Reshaping a nanobody against ribosomal protein uS5

The surface this nanobody covers on small ribosomal subunit protein uS5 from Nitrososphaerota combines strands that expose hydrophobic side chains with helices that carry positive charges. None of these binders has been made or tested, so every structure and outcome is a prediction.

Target sequence: MPDLKSEVVDVGIIQKMTANGQSTRFKAMVAVGDKNGWLGIGKGKSKQMRIAIEKATNQAFLNVNPIKLGCGSWECRCDEKHSVPFKVNGKGGSVRIEIIPAPRGLGLVAGGKIKRLLELAGLKDAWTTAKGSTNTMNSTSQAVLDCLKHTFSQG

Starting nanobody: QVQLQESGGGSVQAGGSLRLSCVASGSISYILLMDWYRQAPGKQRELVAGIDSAGDITYGDFVKGRFTISRDNAKNTVYLQMDSLKPEDTAVYYCAALILTRYDYIPRYWGHGTQVTVSS

This is the structural model for those sequences.
């Protein structure tokens, strides 16, 4: 069985004024991955922070997707599964992300939020570019997942 | 940038008490959740207690009323009062938190842990 690890990758507070005063709810986003080609992302909301995390975690495990890892770098040409097999593009809302194969040892050239998701998925080496409001985690995570799903497409 | 520091661990005889403290420091905008976990050698890390910013408290099933979590929001500190300690409570106790900052991308933070040893 793959050793799927979960991590909280985003949190927030939702506050509304009601007839009975202020209502507070918590939101969480959880990513699960095995660092070997599986990634899932889930969201949850609750009046209790721990329950929001539990809901997000359960959704993430239900949404685990396979990702095709490989070596698409012209400089490396190895048989190791350390990068993407070819350049992939993805979108989420206004966010557009491109993931480009890289040689062994380069590491992930990505913003922190994108980098963490790619690490959980098992990518070790890649260049990335991003456009749009990448500080919005919902759109960013959708764009990353879209990229990774395209690893099973012809490049 | 954000650090969690545990204190209050040590050795005690069965039936005794200890009070653990965890102080969060650094560039903190908002603390959403503060937890205590423990891990004994060869065992998985398990939740002992947690308290969120709304004041909701969760205890692990094994606690059975023996431990009490509390907080001091002015000092960004959470406490764990441990009473009626048993040898099976021997473990490293870790503070963990979900903290909003302006600069960090991952909101989860862990302390380095404090040893609790309960002898019969």
């Amino acid at each position: 069985m793959p050793d799927l690890k979960s991590e909280v990758v985003d949190v927030g507070i939702i506050q509304k004024m009601t007839a009975n005063g202020q209502s507070t709810r918590f939101k969480a986003m959880v990513a699960v991955g095995d660092k070997n080609g599986w990634l899932g992302i889930g969201k949850g909301k609750s009046k209790q922070m721990r329950i929001a995390i539990e809901k997000a975690t359960n959704q993430a495990f239900l949404n685990v997707n396979p990702i095709k890892l490989g070596c698409g770098s012209w400089e490396c040409r190895c048989d190791e599964k350390h990068s993407v097999p070819f350049k992939v593009n993805g979108k989420g809302g206004s966010v557009r992300i491109e993931i480009i194969p890289a040689p062994r040892g380069l590491g992930l050239v990505a913003g922190g939020k994108i980098k963490r998701l790619l690490e959980l998925a098992g990518l070790k080496d890649a260049w990335t570019t991003a456009k749009g409001s990448t500080n919005t985690m919902n759109s960013t995570s959708q764009a990353v997942l879209d990229c990774l799903k395209h690893t099973f497409s012809q490049g | 940038q954000v650090q969690l520091q545990e204190s209050g661990g040590g050795s005690v005889q069965a039936g005794g008490s200890l009070r653990l403290s965890c102080v969060a420091s650094g560039s903190i905008s908002y603390i959403l959740l503060m937890d205590w976990y423990r891990q004994a050698p060869g065992k998985q890390r398990e939740l002992v207690a947690g308290i969120d910013s709304a004041g909701d408290i969760t205890y692990g099933d094994f606690v059975k009323g023996r431990f009490t979590i509390s907080r001091d929001n002015a000092k960004n500190t959470v406490y764990l009062q441990m009473d009626s300690l048993k040898p099976e409570d021997t473990a490293v106790y870790y503070c963990a938190a979900l903290i909003l900052t302006r600069y960090d991308y991952i909101p989860r933070y862990w302390g380095h842990g404090t040893q609790v040893t309960v002898s019969s």

Numbering runs sequentially along each chain, without an antibody scheme. Initially, the binder's CDR1 loop lies across target Val11, Ile13, Phe26, Met49 and Arg50. CDR2 meets target Phe26 and the stretch from Gln48 to Arg50, while CDR3 reaches the target's Val8 strand and Arg116 helix.

1. Q: What does A54V, a bulkier side chain in CDR2, do? A: The mutant is predicted to bind worse, so the starting design remains the baseline. Valine touches target Phe26 as alanine does, but binder Asp52 stops packing against target Met49. The extra bulk may nudge the loop out of place.

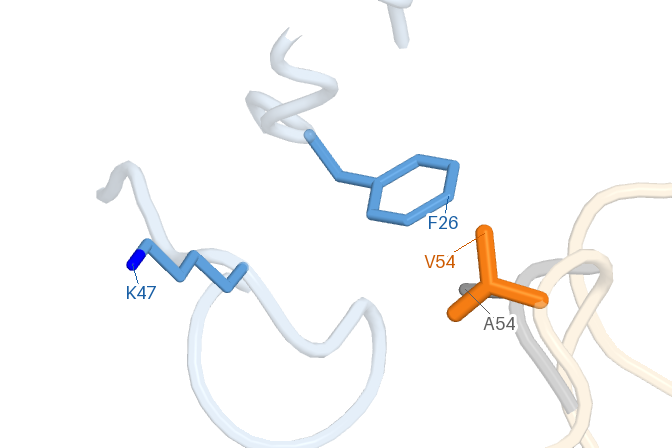
A54V near target Phe26 and Lys47, with the old side chain gray, the new one orange and target residues blue. Each close-up shows one of several predicted models, with close polar atoms joined by dashes; a bond that most other predictions lack is treated as absent in the text.

2. Q: And trimming a CDR3 side chain with I106V? A: Predicted affinity is about the same, and the baseline stands. Isoleucine rests against target Arg116, whereas valine meets target Val11, apparently an even trade.

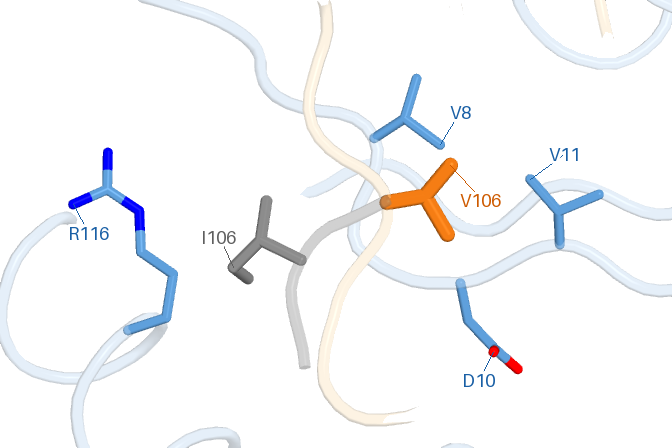
I106V with target Val8, Asp10, Val11 and Arg116.

3. Q: What if L100N makes a CDR3 leucine polar? A: The replacement is predicted to be harmless, but is not kept. Leucine's contact with target Val11 disappears, and asparagine finds no lasting partner. Perhaps in compensation, binder Tyr105 reaches target Glu7, and binder Ile106 gains packing and a backbone hydrogen bond with target Val8.

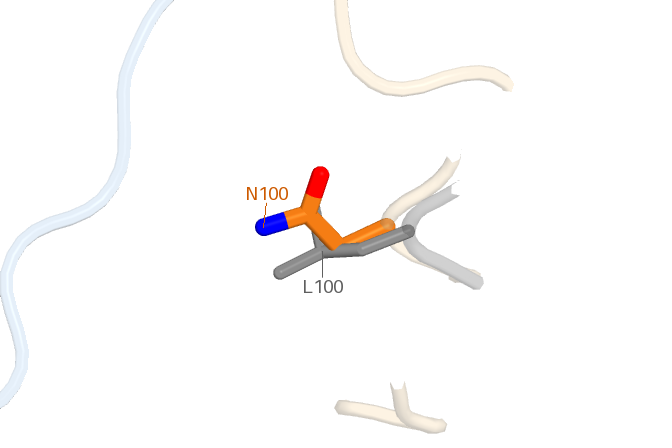
L100N, with the old binder laid onto the new pose.

4. Q: How does Y105E, an acid in place of a CDR3 ring, fare? A: The modelled interface improves, and this mutant becomes the baseline. Tyrosine lies against target Gly112; glutamate only grazes target Arg116, while binder Ile106 gains contact with target Val8. A negative charge plausibly suits this basic helix, although no salt bridge appears.

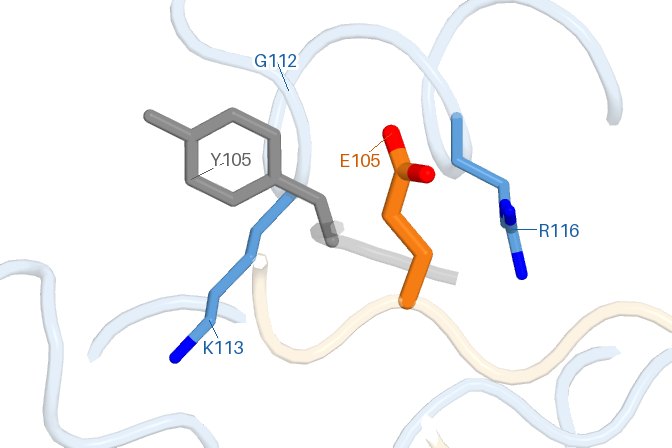
Y105E beside target Gly112, Lys113 and Arg116.

5. Q: What about P107F, further along CDR3? A: By the model, binding is about as likely as before, so proline stays. Proline has no persistent target contact in this baseline, while phenylalanine leans on target Arg116, which also gains a hydrogen bond from binder Ile106's backbone. Possibly offsetting this, binder Tyr30, Asp52 and Ala54 lose their respective contacts with target Ile13, Phe26 and Thr24.

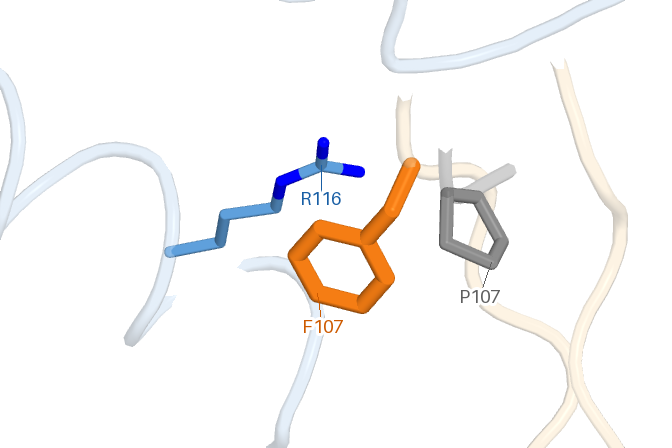
P107F next to target Arg116.

6. Q: What follows from L98I, which moves a side-chain branch in CDR3? A: Predicted affinity is lower, and leucine is retained. Leucine sits against target Val8, but isoleucine merely brushes target Val8 and Ile53. Since both are hydrophobic and equal in size, shape seems to matter here.

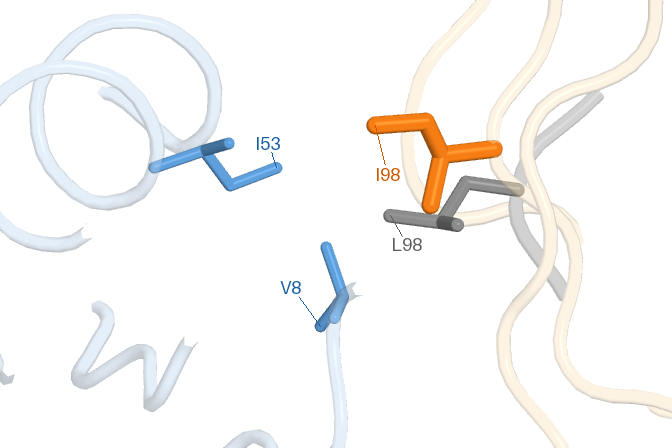
L98I with target Val8 and Ile53.

7. Q: What happens with D52M+I106N, in CDR2 and CDR3? A: The mutant is far less likely to bind, by the model, and is dropped. In the baseline, binder Asp52 touches target Phe26 and Met49 and hydrogen-bonds to the latter's backbone, while binder Ile106 covers target Val8, Asp10 and Val11. The mutant cannot be placed reliably. Losing either the polar anchor or the hydrophobic cover could be responsible.

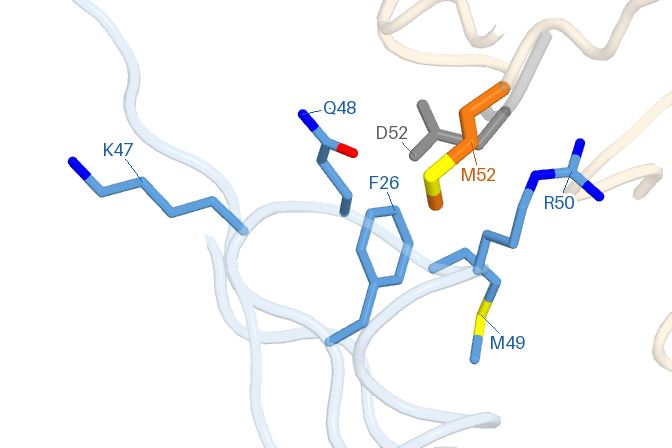
D52M laid onto the earlier pose, near target Phe26, Gln48, Met49 and Arg50.

8. Q: And Y30W+D52L, with a larger ring in CDR1 and a leucine in CDR2? A: This pair is predicted to bind far worse, leaving the baseline unchanged. Binder Tyr30 normally rests on target Ile13, but the mutant's contacts are too uncertain to describe. Leucine cannot reproduce aspartate's hydrogen bond to target Met49, though the tryptophan may also contribute.

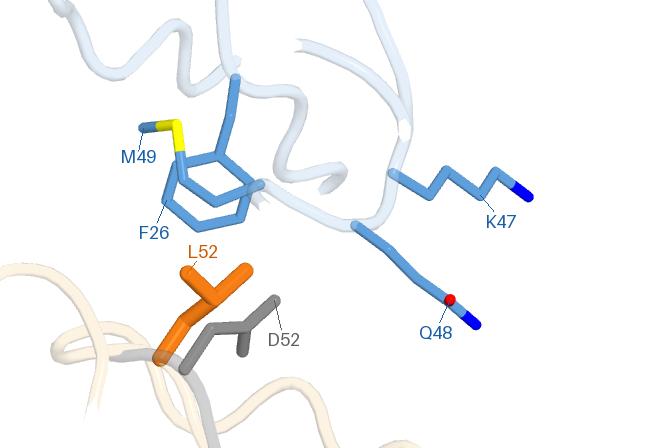
D52L with target Phe26, Lys47, Gln48 and Met49.

9. Q: What does removing a CDR2 charge through D56N do? A: Predicted affinity is higher, and the replacement joins Y105E in the baseline. Asparagine preserves aspartate's contact with target Gln48 and adds a hydrogen bond to the backbone of target Lys47. Its amide can donate a hydrogen bond where a carboxylate cannot, which probably explains the gain.

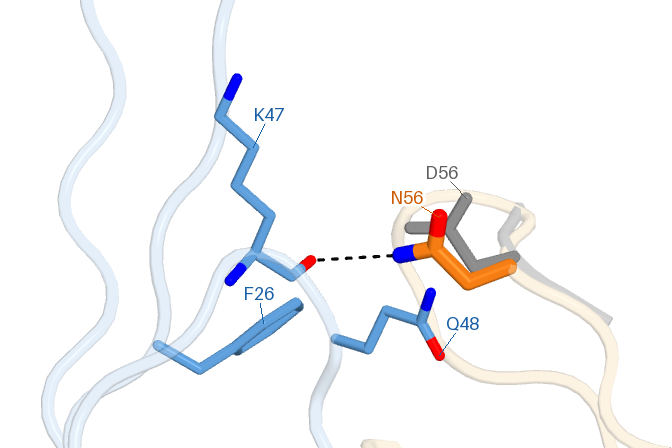
D56N beside target Phe26, Lys47 and Gln48.

10. Q: How does the CDR2 pair D52S+N56D compare? A: The modelled interface deteriorates sharply, and neither replacement is kept. Serine still touches target Met49 but loses the backbone hydrogen bond there and the contact with target Phe26. Restoring binder Asp56 forfeits the bond to target Lys47, and contacts with target Ile13 and Thr24 also go. The drop exceeds the previous gain, suggesting that serine adds a cost.

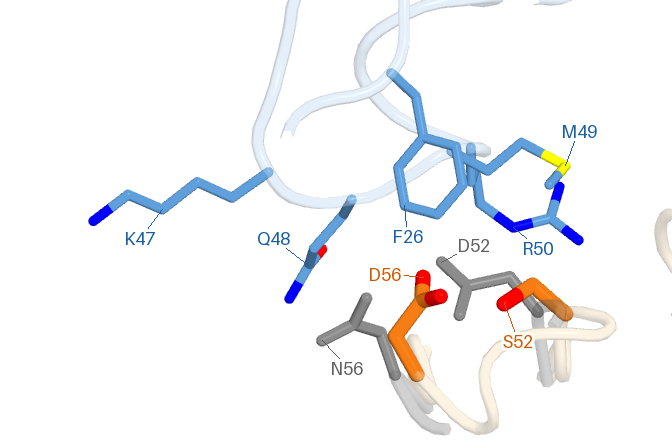
D52S+N56D with target Phe26, Lys47, Gln48 and Met49.

11. Q: What of D52E+S53T, two conservative CDR2 replacements? A: Together they are predicted to be very harmful, so the baseline holds. Glutamate hydrogen-bonds to the backbone of target Met49 and Arg50, but trades target Phe26 for Gln48. Threonine loses serine's faint touch on the same phenylalanine. Binder Tyr30, Leu32 and Ala54 also shed contacts, so the larger side chains may shift CDR1 and CDR2.

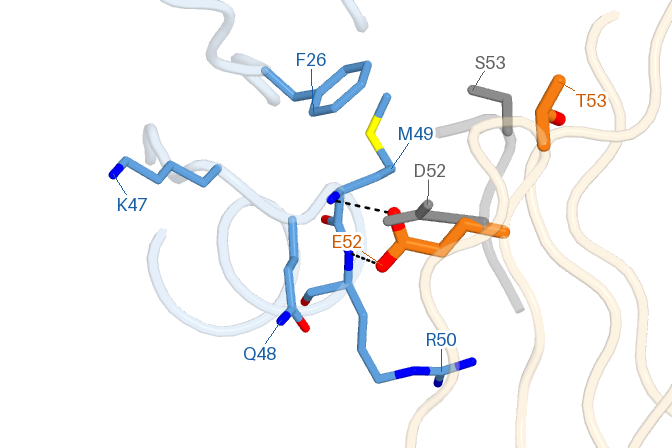
D52E+S53T among target Phe26, Gln48, Met49 and Arg50.

12. Q: What does G50A, one added methyl group in CDR2, change? A: Predicted affinity is far lower, and glycine stays. Binder Gly50 lies just within reach of target Arg50, and the alanine mutant has no trustworthy placement. The methyl may crowd that arginine, which sits among binder Leu33, Leu47 and Thr58 and forms a salt bridge with binder Asp35.

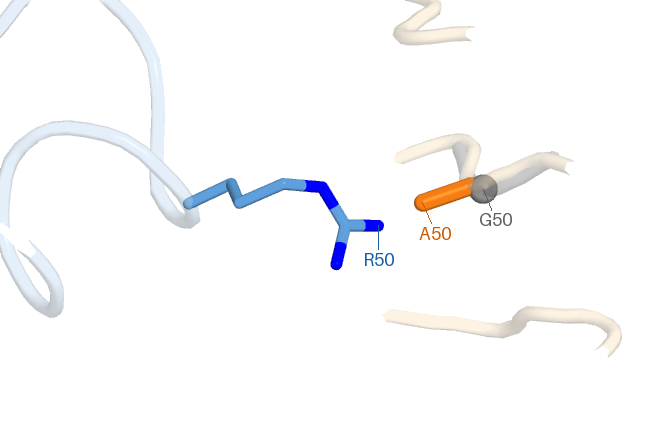
G50A laid onto the earlier pose, beside target Arg50.

13. Q: Where does D52N+T58I, also in CDR2, lead? A: The mutant is predicted to bind much worse and is set aside. It alters both the acid bonded to target Met49 and the threonine lying against target Arg50. With its position on the target unresolved, the lost charge cannot be separated from the added bulk.

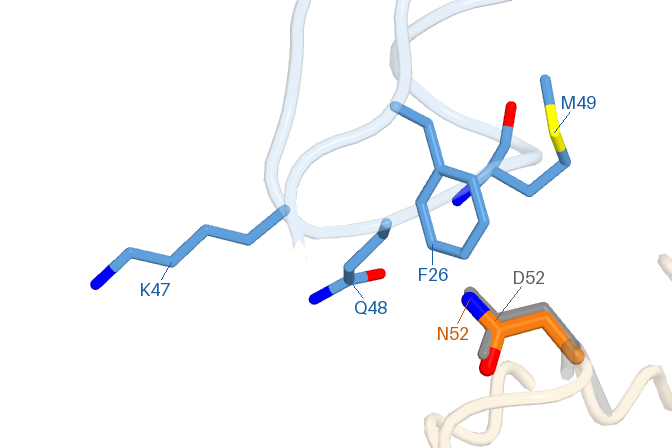
D52N laid onto the earlier pose, near target Phe26, Gln48 and Met49.

14. Q: What if I106R puts a positive charge in CDR3? A: Predicted affinity barely moves, and the baseline keeps isoleucine. Arginine gives up packing against target Val8, Asp10 and Val11 for a salt bridge with target Glu7, while binder Leu32 and Leu98 gain contacts. It also lies against target Arg116, where repulsion may cancel those gains.

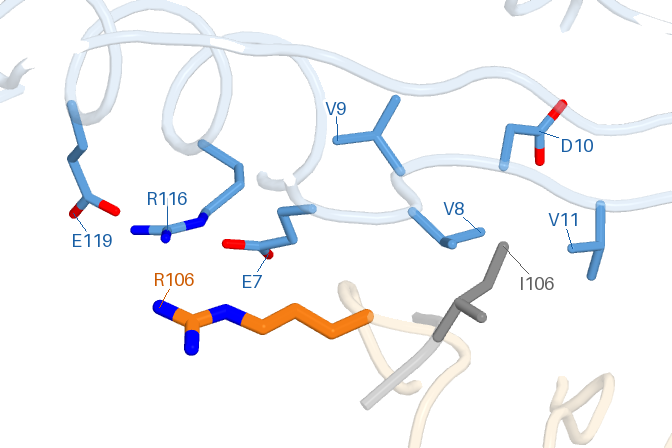
I106R with target Glu7, Val8, Asp10, Val11 and Arg116.

15. Q: How does the binder respond to I31P in CDR1? A: The replacement is predicted to be harmless, though it is not adopted. Neither isoleucine nor proline consistently touches the target, and the loop appears to tolerate the stiffer backbone.

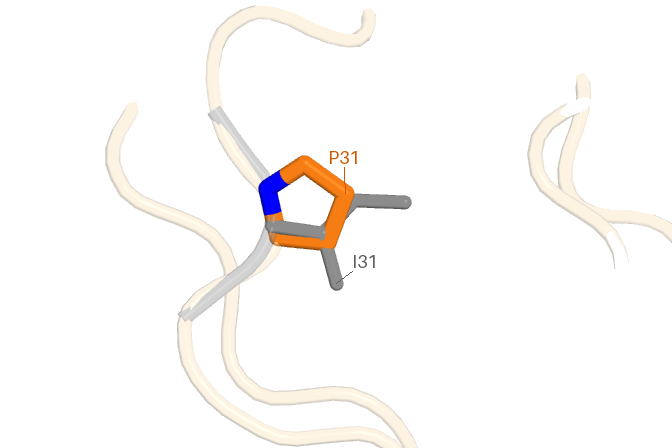
I31P in close-up.

16. Q: What does the CDR3 combination I106V+P107F do? A: The mutant is more likely to bind, by the model, and becomes the baseline. Valine keeps contact with target Asp10 and Val11 and releases Val8, while its backbone hydrogen-bonds to target Arg116. Phenylalanine, unlike proline, rests on that arginine. Binder Leu98 picks up target Val8 and Met49, and binder Asp104 forms a salt bridge with target Lys113. Each replacement alone is neutral on an earlier baseline, so the smaller valine may help accommodate the ring, though the changed background could matter too.

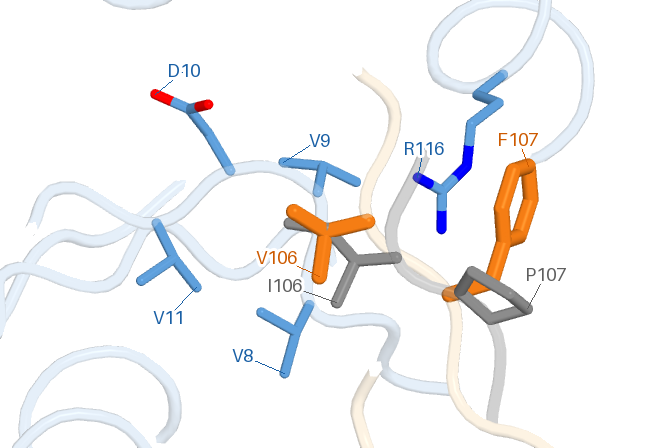
I106V+P107F with target Val8, Asp10, Val11 and Arg116.

The best design overall is D56N+Y105E+I106V+P107F, which has a confidently modelled interface and is predicted to bind far better than the start.

Final sequence: QVQLQESGGGSVQAGGSLRLSCVASGSISYILLMDWYRQAPGKQRELVAGIDSAGNITYGDFVKGRFTISRDNAKNTVYLQMDSLKPEDTAVYYCAALILTRYDEVFRYWGHGTQVTVSS

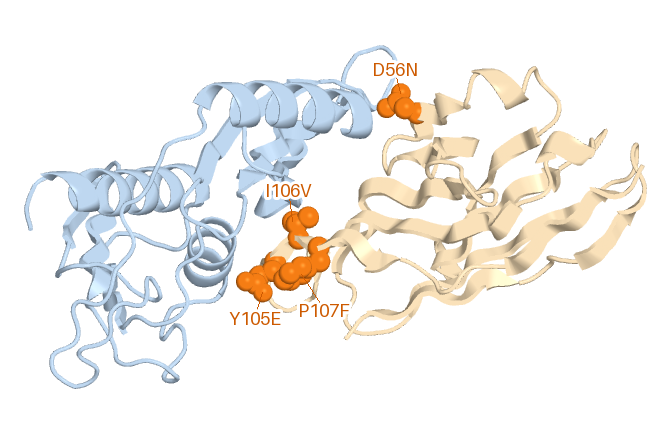
The final complex, with the target pale blue, the binder pale orange and side chains that differ from the start as orange spheres.

What does this target want from a binder? The predictions favor hydrophobic cover for target Val8, Val11, Ile13 and Met49, supplied by binder Tyr30, Leu32, Leu33 and Leu98. Around target Arg50, they favor keeping binder Asp35 as a charge partner and binder Gly50 for room. The neighboring target backbone suits short polar side chains, binder Asp52 and Asn56. Every mutant lacking Asp52 is predicted to bind far worse, although each carries a second replacement.

Near target Lys113 and Arg116, the predictions favor acidic binder Asp104 and Glu105, with compact Val106 and aromatic Phe107 together. Binder positions 31 and 100 tolerate the replacements tried. The changes to avoid in the binder are added bulk at 50 or 54, isoleucine at 98 and, most likely, the loss of aspartate at 52.